# Side-chain replacements in a minibinder for a DUF5678 protein

The target was a DUF5678 domain-containing protein from the Microgenomates group. Its binding site combined helix and loop surfaces, with hydrophobic side chains interspersed among arginines and aspartates.

Target sequence: MTKYHKCFQEMLKENKDLFEKFKVVHDNFAQDRTKYKDEFNRVGEEVVTIIKRYENILCGHSENTGYAKFSSTLADKFWVEIRALYPRIDFVGIK

The starting design was a 66-residue minibinder with two helices joined by a loop.

Starting sequence: NSEEDYKLAEKITKANEKTEEILEEVKAESSSSSSSSVRIIISILISLIIILYKIKRKILEKLRKQ

The predicted pose of the binder on its target:
Amino acid sequence: MTKYHKCFQEMLKENKDLFEKFKVVHDNFAQDRTKYKDEFNRVGEEVVTIIKRYENILCGHSENTGYAKFSSTLADKFWVEIRALYPRIDFVGIK
Amino acid sequence: NSEEDYKLAEKITKANEKTEEILEEVKAESSSSSSSSVRIIISILISLIIILYKIKRKILEKLRKQ
Repeated sequence: MTKYHKCFQEMLKENKDLFEKFKVVHDNFAQDRTKYKDEFNRVGEEVVTIIKRYENILCGHSENTGYAKFSSTLADKFWVEIRALYPRIDFVGIK
Repeated sequence: NSEEDYKLAEKITKANEKTEEILEEVKAESSSSSSSSVRIIISILISLIIILYKIKRKILEKLRKQ
């Protein structure tokens, strides 16, 4: 099991109720943008905060040397898994 | 124009969803064979998904600043 996939699974497990709630709101937003925009942004901001926390843990303290390159690659693959579940997550925060 | 930028971000999202579907089909078809050509194709599809995400993210960050 890859490091980014393990991090992704741990994040979902530790925050199960929030991510289950967000799936419903996300899918509703995908179907009716105007109706669900405010709820999507409200719940989505909480979700993005948690994702960024786990991304920071995943990438660790690799900023000092060439390790920054590995951190960026891990973060990219971590987000690929997130977007597979929540294709519209990048729209969080659009007015 | 913010509506044009939003529509472009939606098109990129749909393109990534299609690319994800192709990726899953390639993975399913390769389950009986693990050639190095298949691994290269999978790597290219993942790279494309990441590149499109980064472009979309720049567009959406511009929209958030309005």

The binder's first helix lay against target Arg33, Ala84, Pro87, Arg88, Phe91 and Ile94. Its second ran from target Asp76 and Val80, past Arg83 and Asp90, to Ile94. All structures and binding outcomes described here came from computation, and none was measured. Each mutant was made from the best design so far, called the template, and compared with it.

## Glu20→His and Tyr53→Gln

The mutant carrying Glu20→His and Tyr53→Gln ranked better and became the template. In the first helix, His20 rested against target Ala84, as the glutamate had. In the second, Tyr53 had hydrogen-bonded to target Arg83 and lain against Arg83 and Asp90, whereas the smaller glutamine kept only the packing with Arg83. These contacts did not explain the gain.

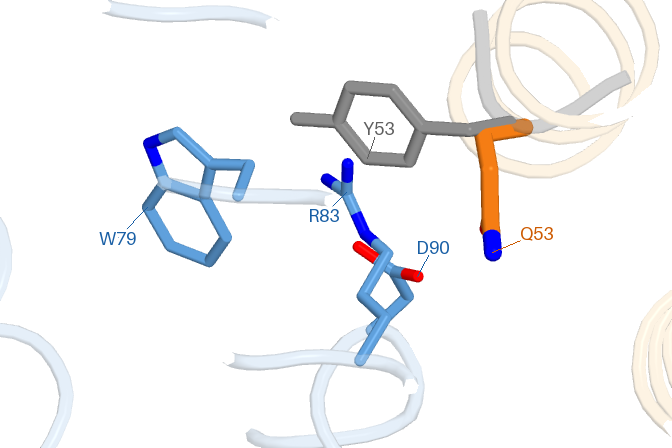
Tyr53→Gln, with the old side chain in gray, the new one in orange, and target Trp79, Arg83 and Asp90 in blue. Only one of the repeated predictions is pictured each time, with dashes for its possible hydrogen bonds; only those that persist from model to model count as bonds in the text.

## Ile49→Leu and Leu63→Val

Ile49→Leu and Leu63→Val, both in the second helix, gave a predicted gain and were carried forward. Leu49 only grazed target Val80, against which the isoleucine had packed. Conversely, Val63 settled against target Ile94, which the leucine had scarcely reached. A closer hydrophobic fit there may have helped, although neither replacement was tested alone.

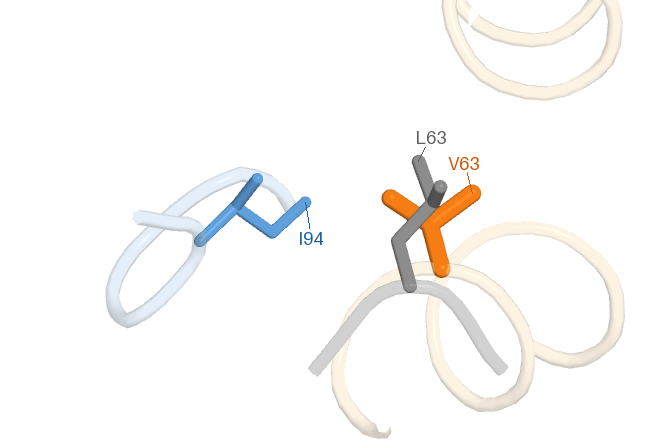
Leu63→Val beside target Ile94.

## Lys56→Phe and Arg57→Asp

With Lys56→Phe and Arg57→Asp, the design ranked far worse, and the template was kept. Both original residues, neighbors in the second helix, had formed salt bridges with target Asp90, and Lys56 had also hydrogen-bonded to the backbone of target Pro87. The mutant could not be placed reliably on the target. Exchanging two positive charges for a ring and a negative charge probably made this segment a poor partner for the aspartate.

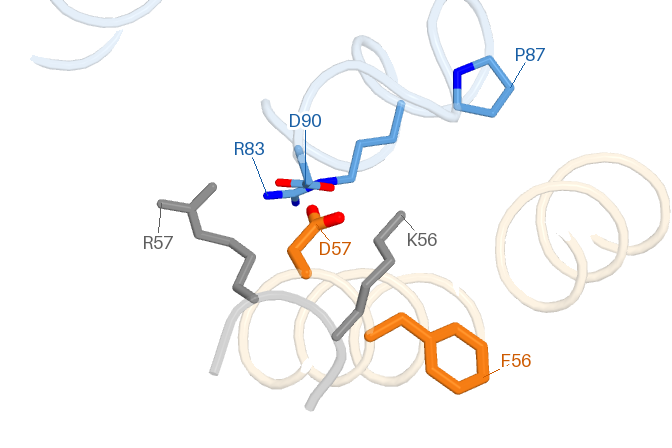
Lys56→Phe and Arg57→Asp laid onto the template's pose, near target Arg83, Pro87 and Asp90.

## Lys27→Arg and Ser32→Lys

Lys27→Arg and Ser32→Lys left the ranking about the same and were not adopted. Binder position 27 lay in the first helix and position 32 in the loop. Neither made lasting contact with the target before or after replacement, which was consistent with the neutral result.

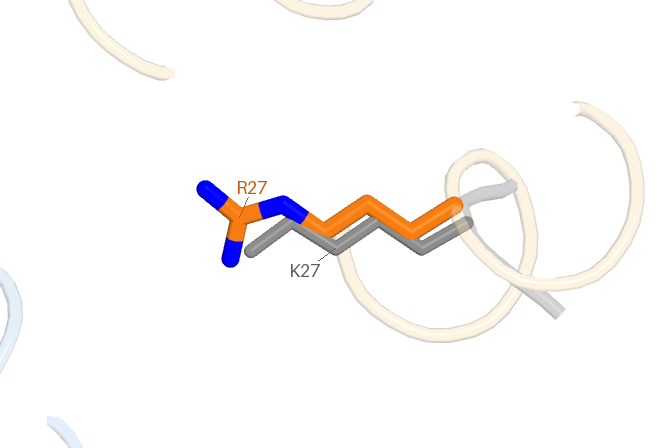
Lys27→Arg, with no target residue near enough to be drawn.

## Glu3→Leu and Arg64→Tyr

Combining Glu3→Leu with Arg64→Tyr brought a large predicted loss, and both were discarded. Glu3 had only brushed target Arg33, but Arg64, near the end of the second helix, had hydrogen-bonded to the backbone of target Asp90 and Val92 and lain against Ile94. No dependable binding arrangement emerged for the mutant. Arginine can donate hydrogen bonds to several carbonyls at once, and tyrosine's inability to do so may have contributed.

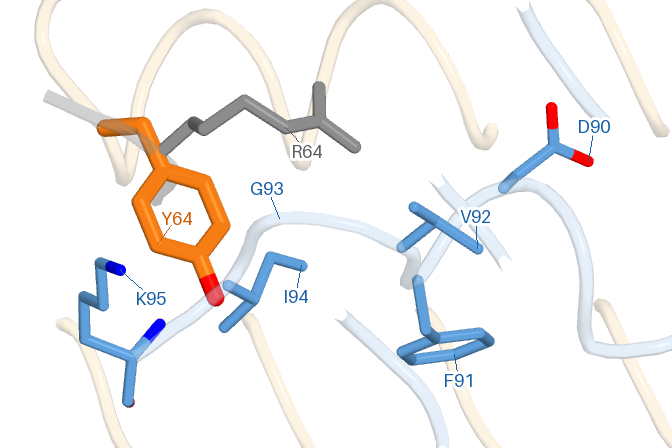
Arg64→Tyr laid onto the template's pose, beside the target stretch from Asp90 to Lys95.

## Glu3→Asp and Leu60→Trp

The Glu3→Asp, Leu60→Trp mutant ranked far worse than the template. Asp3 lost the glancing contact with target Arg33. In the second helix, Leu60 had fitted against target Asp90, Phe91 and Ile94, but tryptophan no longer met Phe91. Binder Glu10 and Ile50 also lost packing, although Glu10 and Gln53 gained other contacts. The bulky indole may have disturbed a surface suited to leucine.

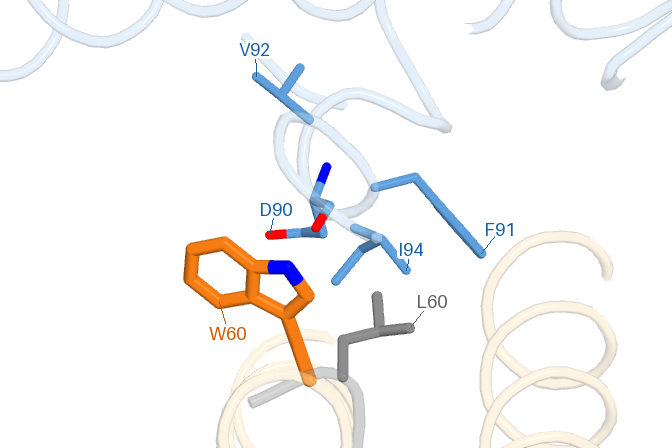
Leu60→Trp among target Asp90, Phe91, Val92 and Ile94.

## Tyr6→Phe and Lys56→Leu

Tyr6→Phe with Lys56→Leu produced a large predicted loss, so the template stood. In the first helix, Tyr6 had hydrogen-bonded to target Arg33 while packing against Arg33, Phe91 and Ile94. The mutant's placement was too uncertain to assign contacts. Phenylalanine lacked the tyrosine hydroxyl, and leucine lacked the charge that had paired with target Asp90; either change, or both, could have been responsible.

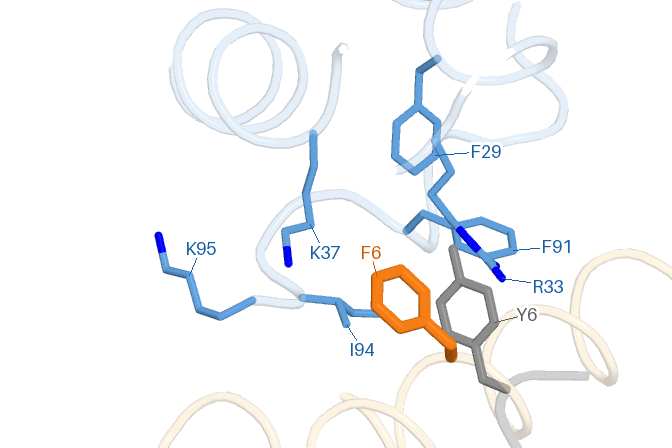
Tyr6→Phe with nearby target residues, including Phe29, Arg33, Phe91 and Ile94.

## Asn16→Met and Lys62→Pro

Asn16→Met and Lys62→Pro ranked better, and both entered the template. Asn16, in the first helix, had made no stable contact, whereas the longer, flexible methionine reached target Arg83, whose aliphatic stem offers a packing surface. Binder position 62 stayed out of contact. Elsewhere, binder Glu10 traded packing with target Phe91 for a salt bridge to Arg88, binder Gln53 engaged target Trp79 and the Asp76 backbone, and binder Ile50 left target Val80. Methionine was a plausible source of the gain, but an effect of proline on the end of the second helix could not be excluded.

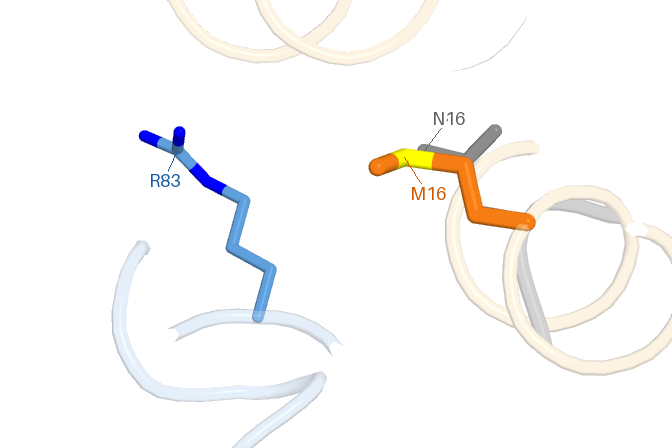
Asn16→Met beside target Arg83.

## Tyr6→Glu and Arg57→Pro

The pair Tyr6→Glu and Arg57→Pro ranked far worse and was set aside. No trustworthy complex was predicted. Glutamate removed the ring that had covered target Arg33, Phe91 and Ile94, while proline removed the charge that had paired with target Asp90. Lacking a backbone amide hydrogen, proline may also have distorted the second helix where it met the target.

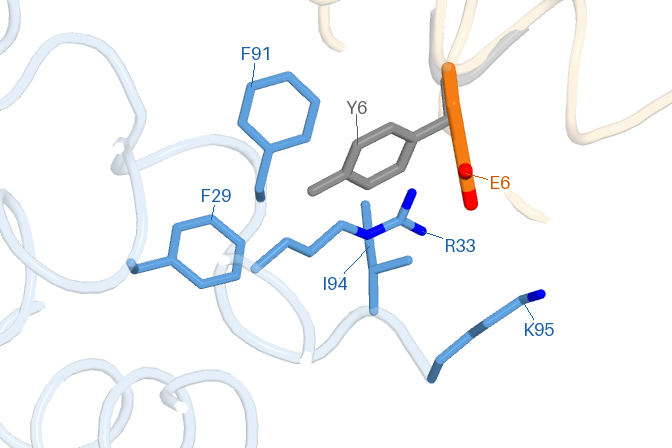
Tyr6→Glu laid onto the template's pose, near target Phe29, Arg33, Phe91 and Ile94.

## Leu49→Tyr and Ile50→His

Leu49→Tyr and Ile50→His led to a large predicted loss. In the template's second helix, Leu49 had rested on target Val80 and Ile50 on target Asp76. Tyr49 found no stable partner, and His50 only skimmed target Ser72 and Asp76. The binder shifted, losing the hydrogen bond from Tyr6 and packing by Thr13 and Met16. This suggested that the two rings together fitted poorly where aliphatic side chains had been.

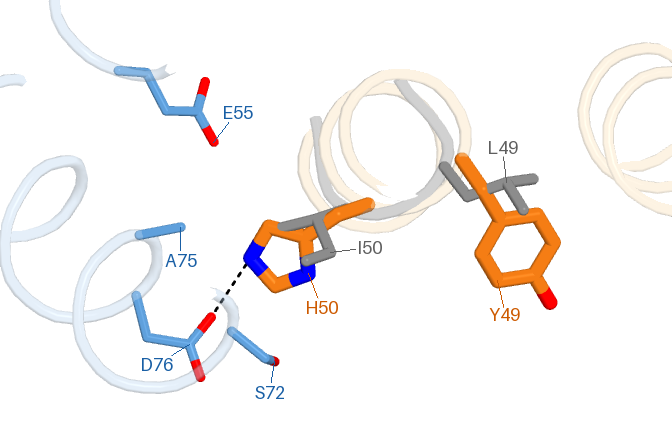
Leu49→Tyr and Ile50→His near target Glu55, Ser72, Ala75 and Asp76, with the template laid onto the mutant's pose.

## His20→Phe and Lys56→Tyr

When His20→Phe was paired with Lys56→Tyr, the mutant ranked far worse. Phe20 kept the histidine's contacts with target Val80 and Ala84 and added Arg83. Tyr56 preserved the hydrogen bond to the target Pro87 backbone and lay against target Arg83, Asp90 and Phe91, but the salt bridge was gone. Broader packing therefore did not ensure a better design; the bulk of the tyrosine, perhaps with the lost charge, was one possible cause.

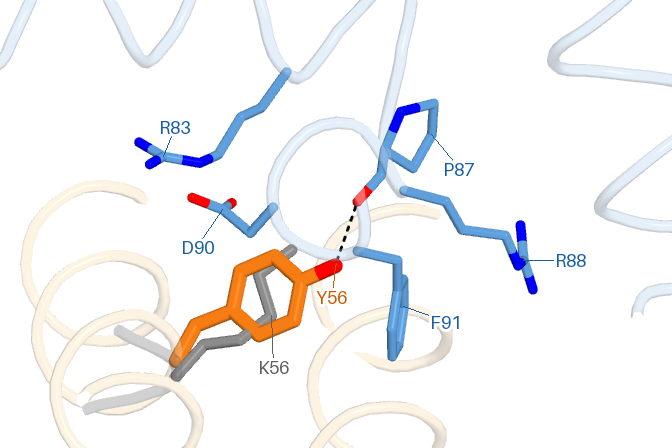
Lys56→Tyr among target Arg83, Pro87, Arg88, Asp90 and Phe91.

## His20→Leu and Arg64→Glu

For His20→Leu with Arg64→Glu, the predicted loss was large, and neither was kept. Leu20 still touched target Ala84 but no longer Val80. Glu64 lost the hydrogen bonds to the backbone of target Asp90 and Val92, as expected of a carboxylate, which cannot donate to carbonyls. Binder Tyr6, Thr13 and Val63 also lost interactions, though Gln53 and Arg57 gained some. Together with the Tyr64 mutant, this pointed to a role for Arg64 without isolating it.

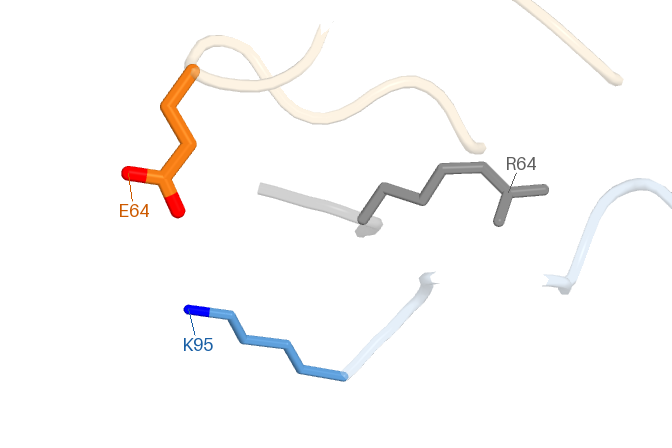
Arg64→Glu near target Lys95, with the template laid onto the mutant's pose.

## Lys7→Gln and Lys56→Val

Lys7→Gln and Lys56→Val ranked about level with the template, which was retained. In the first helix, Gln7 lightly touched target Arg33, whereas Lys7 had made no steady contact. Val56 still packed against target Asp90 but gave up both the salt bridge and the hydrogen bond to target Pro87. The charge of Lys56 thus appeared dispensable here, perhaps because its removal also relieved repulsion from target Arg83. Earlier losses involving this position more likely reflected side-chain shape or the accompanying replacements.

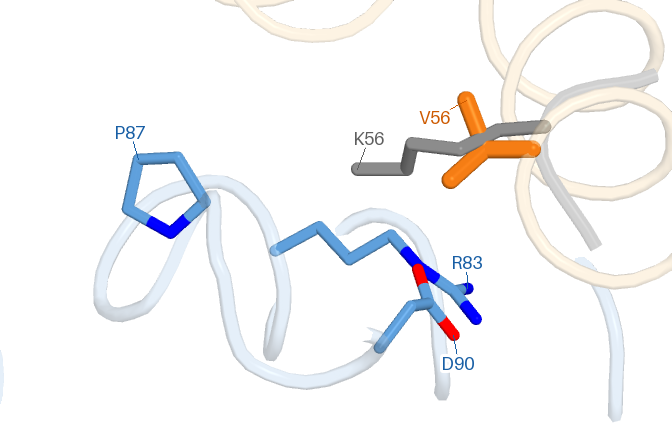
Lys56→Val beside target Arg83, Pro87 and Asp90.

## Lys54→Ile and Lys56→Gln

The mutant with Lys54→Ile and Lys56→Gln ranked worse. Lys54, in the second helix, had formed a salt bridge with target Asp76, and isoleucine offered no lasting contact in its place. Gln56 kept only the packing against target Asp90, just as the tolerated valine had. That comparison made the lost Asp76 interaction the likelier cause.

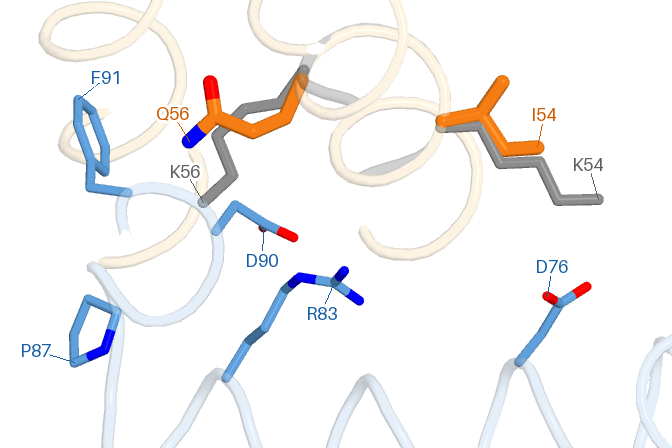
Lys54→Ile and Lys56→Gln with target Asp76, Arg83, Pro87, Asp90 and Phe91.

## His20→Phe and Lys54→His

His20→Phe with Lys54→His made little difference to the ranking and was not carried forward. His54 exchanged the salt bridge for a hydrogen bond and packing with target Asp76, suggesting that a polar partner could suffice. Phe20 again lay across target Val80, Arg83 and Ala84. Its tolerance here implied that Tyr56 had been the main liability in the earlier Phe20 mutant.

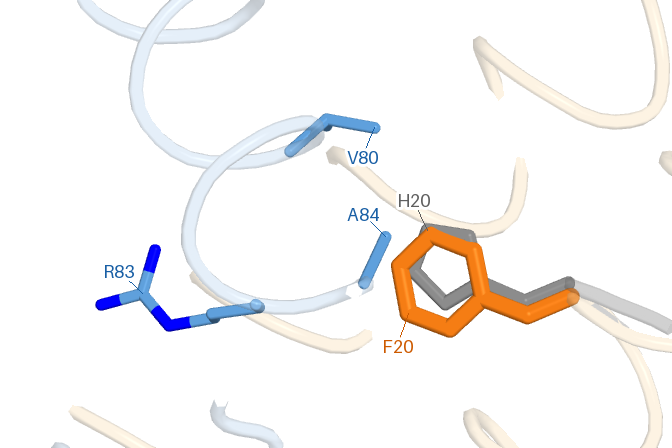
His20→Phe beside target Val80, Arg83 and Ala84.

## Ile50→His and Arg57→Gln

Ile50→His and Arg57→Gln together ranked far worse. His50 lay against target Asp76 as the isoleucine had, while Gln57 replaced the arginine's salt bridge and packing at target Asp90 with a hydrogen bond. Binder Gln53 switched a hydrogen bond from the target Asp76 backbone to Asp90, and binder Met16 and Leu49 lost their packing. Both His50 and the removal of Arg57 had featured in other large losses, so the cause remained unresolved.

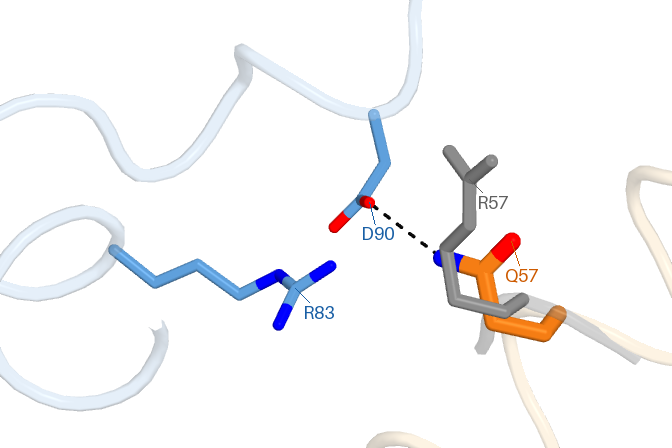
Arg57→Gln beside target Arg83 and Asp90.

## Glu3→Gln and Gln53→His

Glu3→Gln and Gln53→His gave a predicted loss, leaving the template unchanged. In this template Glu3 formed a salt bridge with target Arg33, a contact that neutral glutamine did not keep. His53 maintained the hydrogen bond and packing with target Arg83 but lost Trp79 and the Asp76 backbone, and binder Met16 came away from target Arg83. Either set of missing interactions could have accounted for the result.

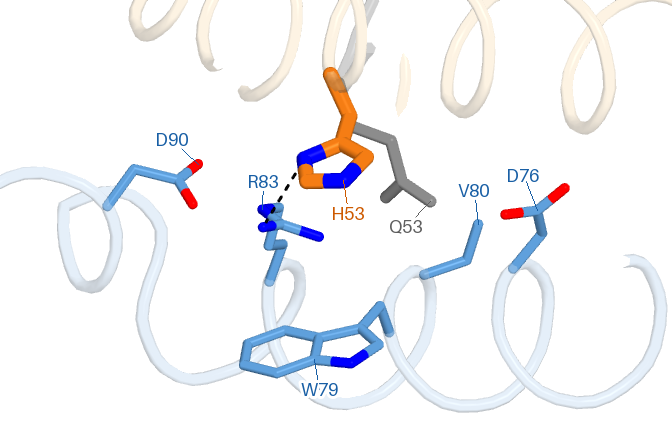
Gln53→His among target Asp76, Trp79, Val80, Arg83 and Asp90.

## The resulting design

The best design carried Asn16→Met, Glu20→His, Ile49→Leu, Tyr53→Gln, Lys62→Pro and Leu63→Val. It ranked far better than the starting design, and its interface was predicted with confidence.

Final sequence: NSEEDYKLAEKITKAMEKTHEILEEVKAESSSSSSSSVRIIISILISLLIILQKIKRKILEPVRKQ

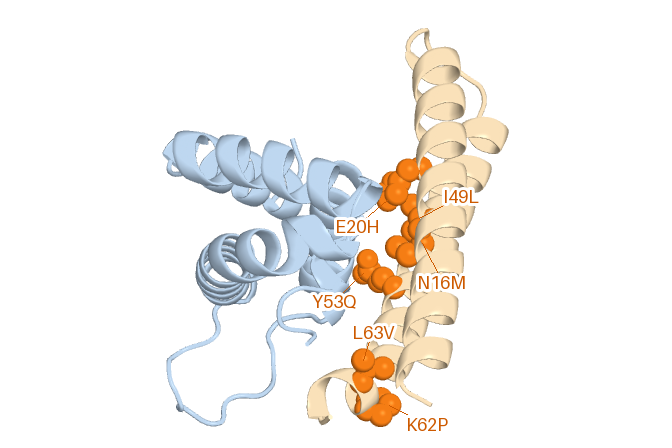
The final complex, with the target in pale blue, the binder in pale orange, and side chains that differ from the start as orange spheres.

## What the predictions favored

Because replacements came in pairs, the preferences at individual positions were inferences. Around target Phe91 and Ile94, the predictions favored a close hydrophobic fit from binder Tyr6, Ala9, Leu60 and Val63, with Tyr6 also hydrogen-bonding to target Arg33. Along the target helix from Asp76 to Ala84, they favored nonpolar binder side chains at 16, 49 and 50, glutamine at 53, and a histidine or phenylalanine ring at 20.

Polar complementarity completed the favored interface. Binder Arg57 paired with target Asp90, and binder Arg64 hydrogen-bonded to the adjacent target backbone. Lysine or histidine at 54 served target Asp76, while binder glutamates at 3, 10 and 17 met target Arg33 and Arg88. Binder position 56 accepted lysine or a compact valine.

The changes to avoid, judging by the largest predicted losses, were removal of binder Tyr6, Arg57 or Arg64 and introduction of aromatic rings at binder positions 49, 50, 56 or 60.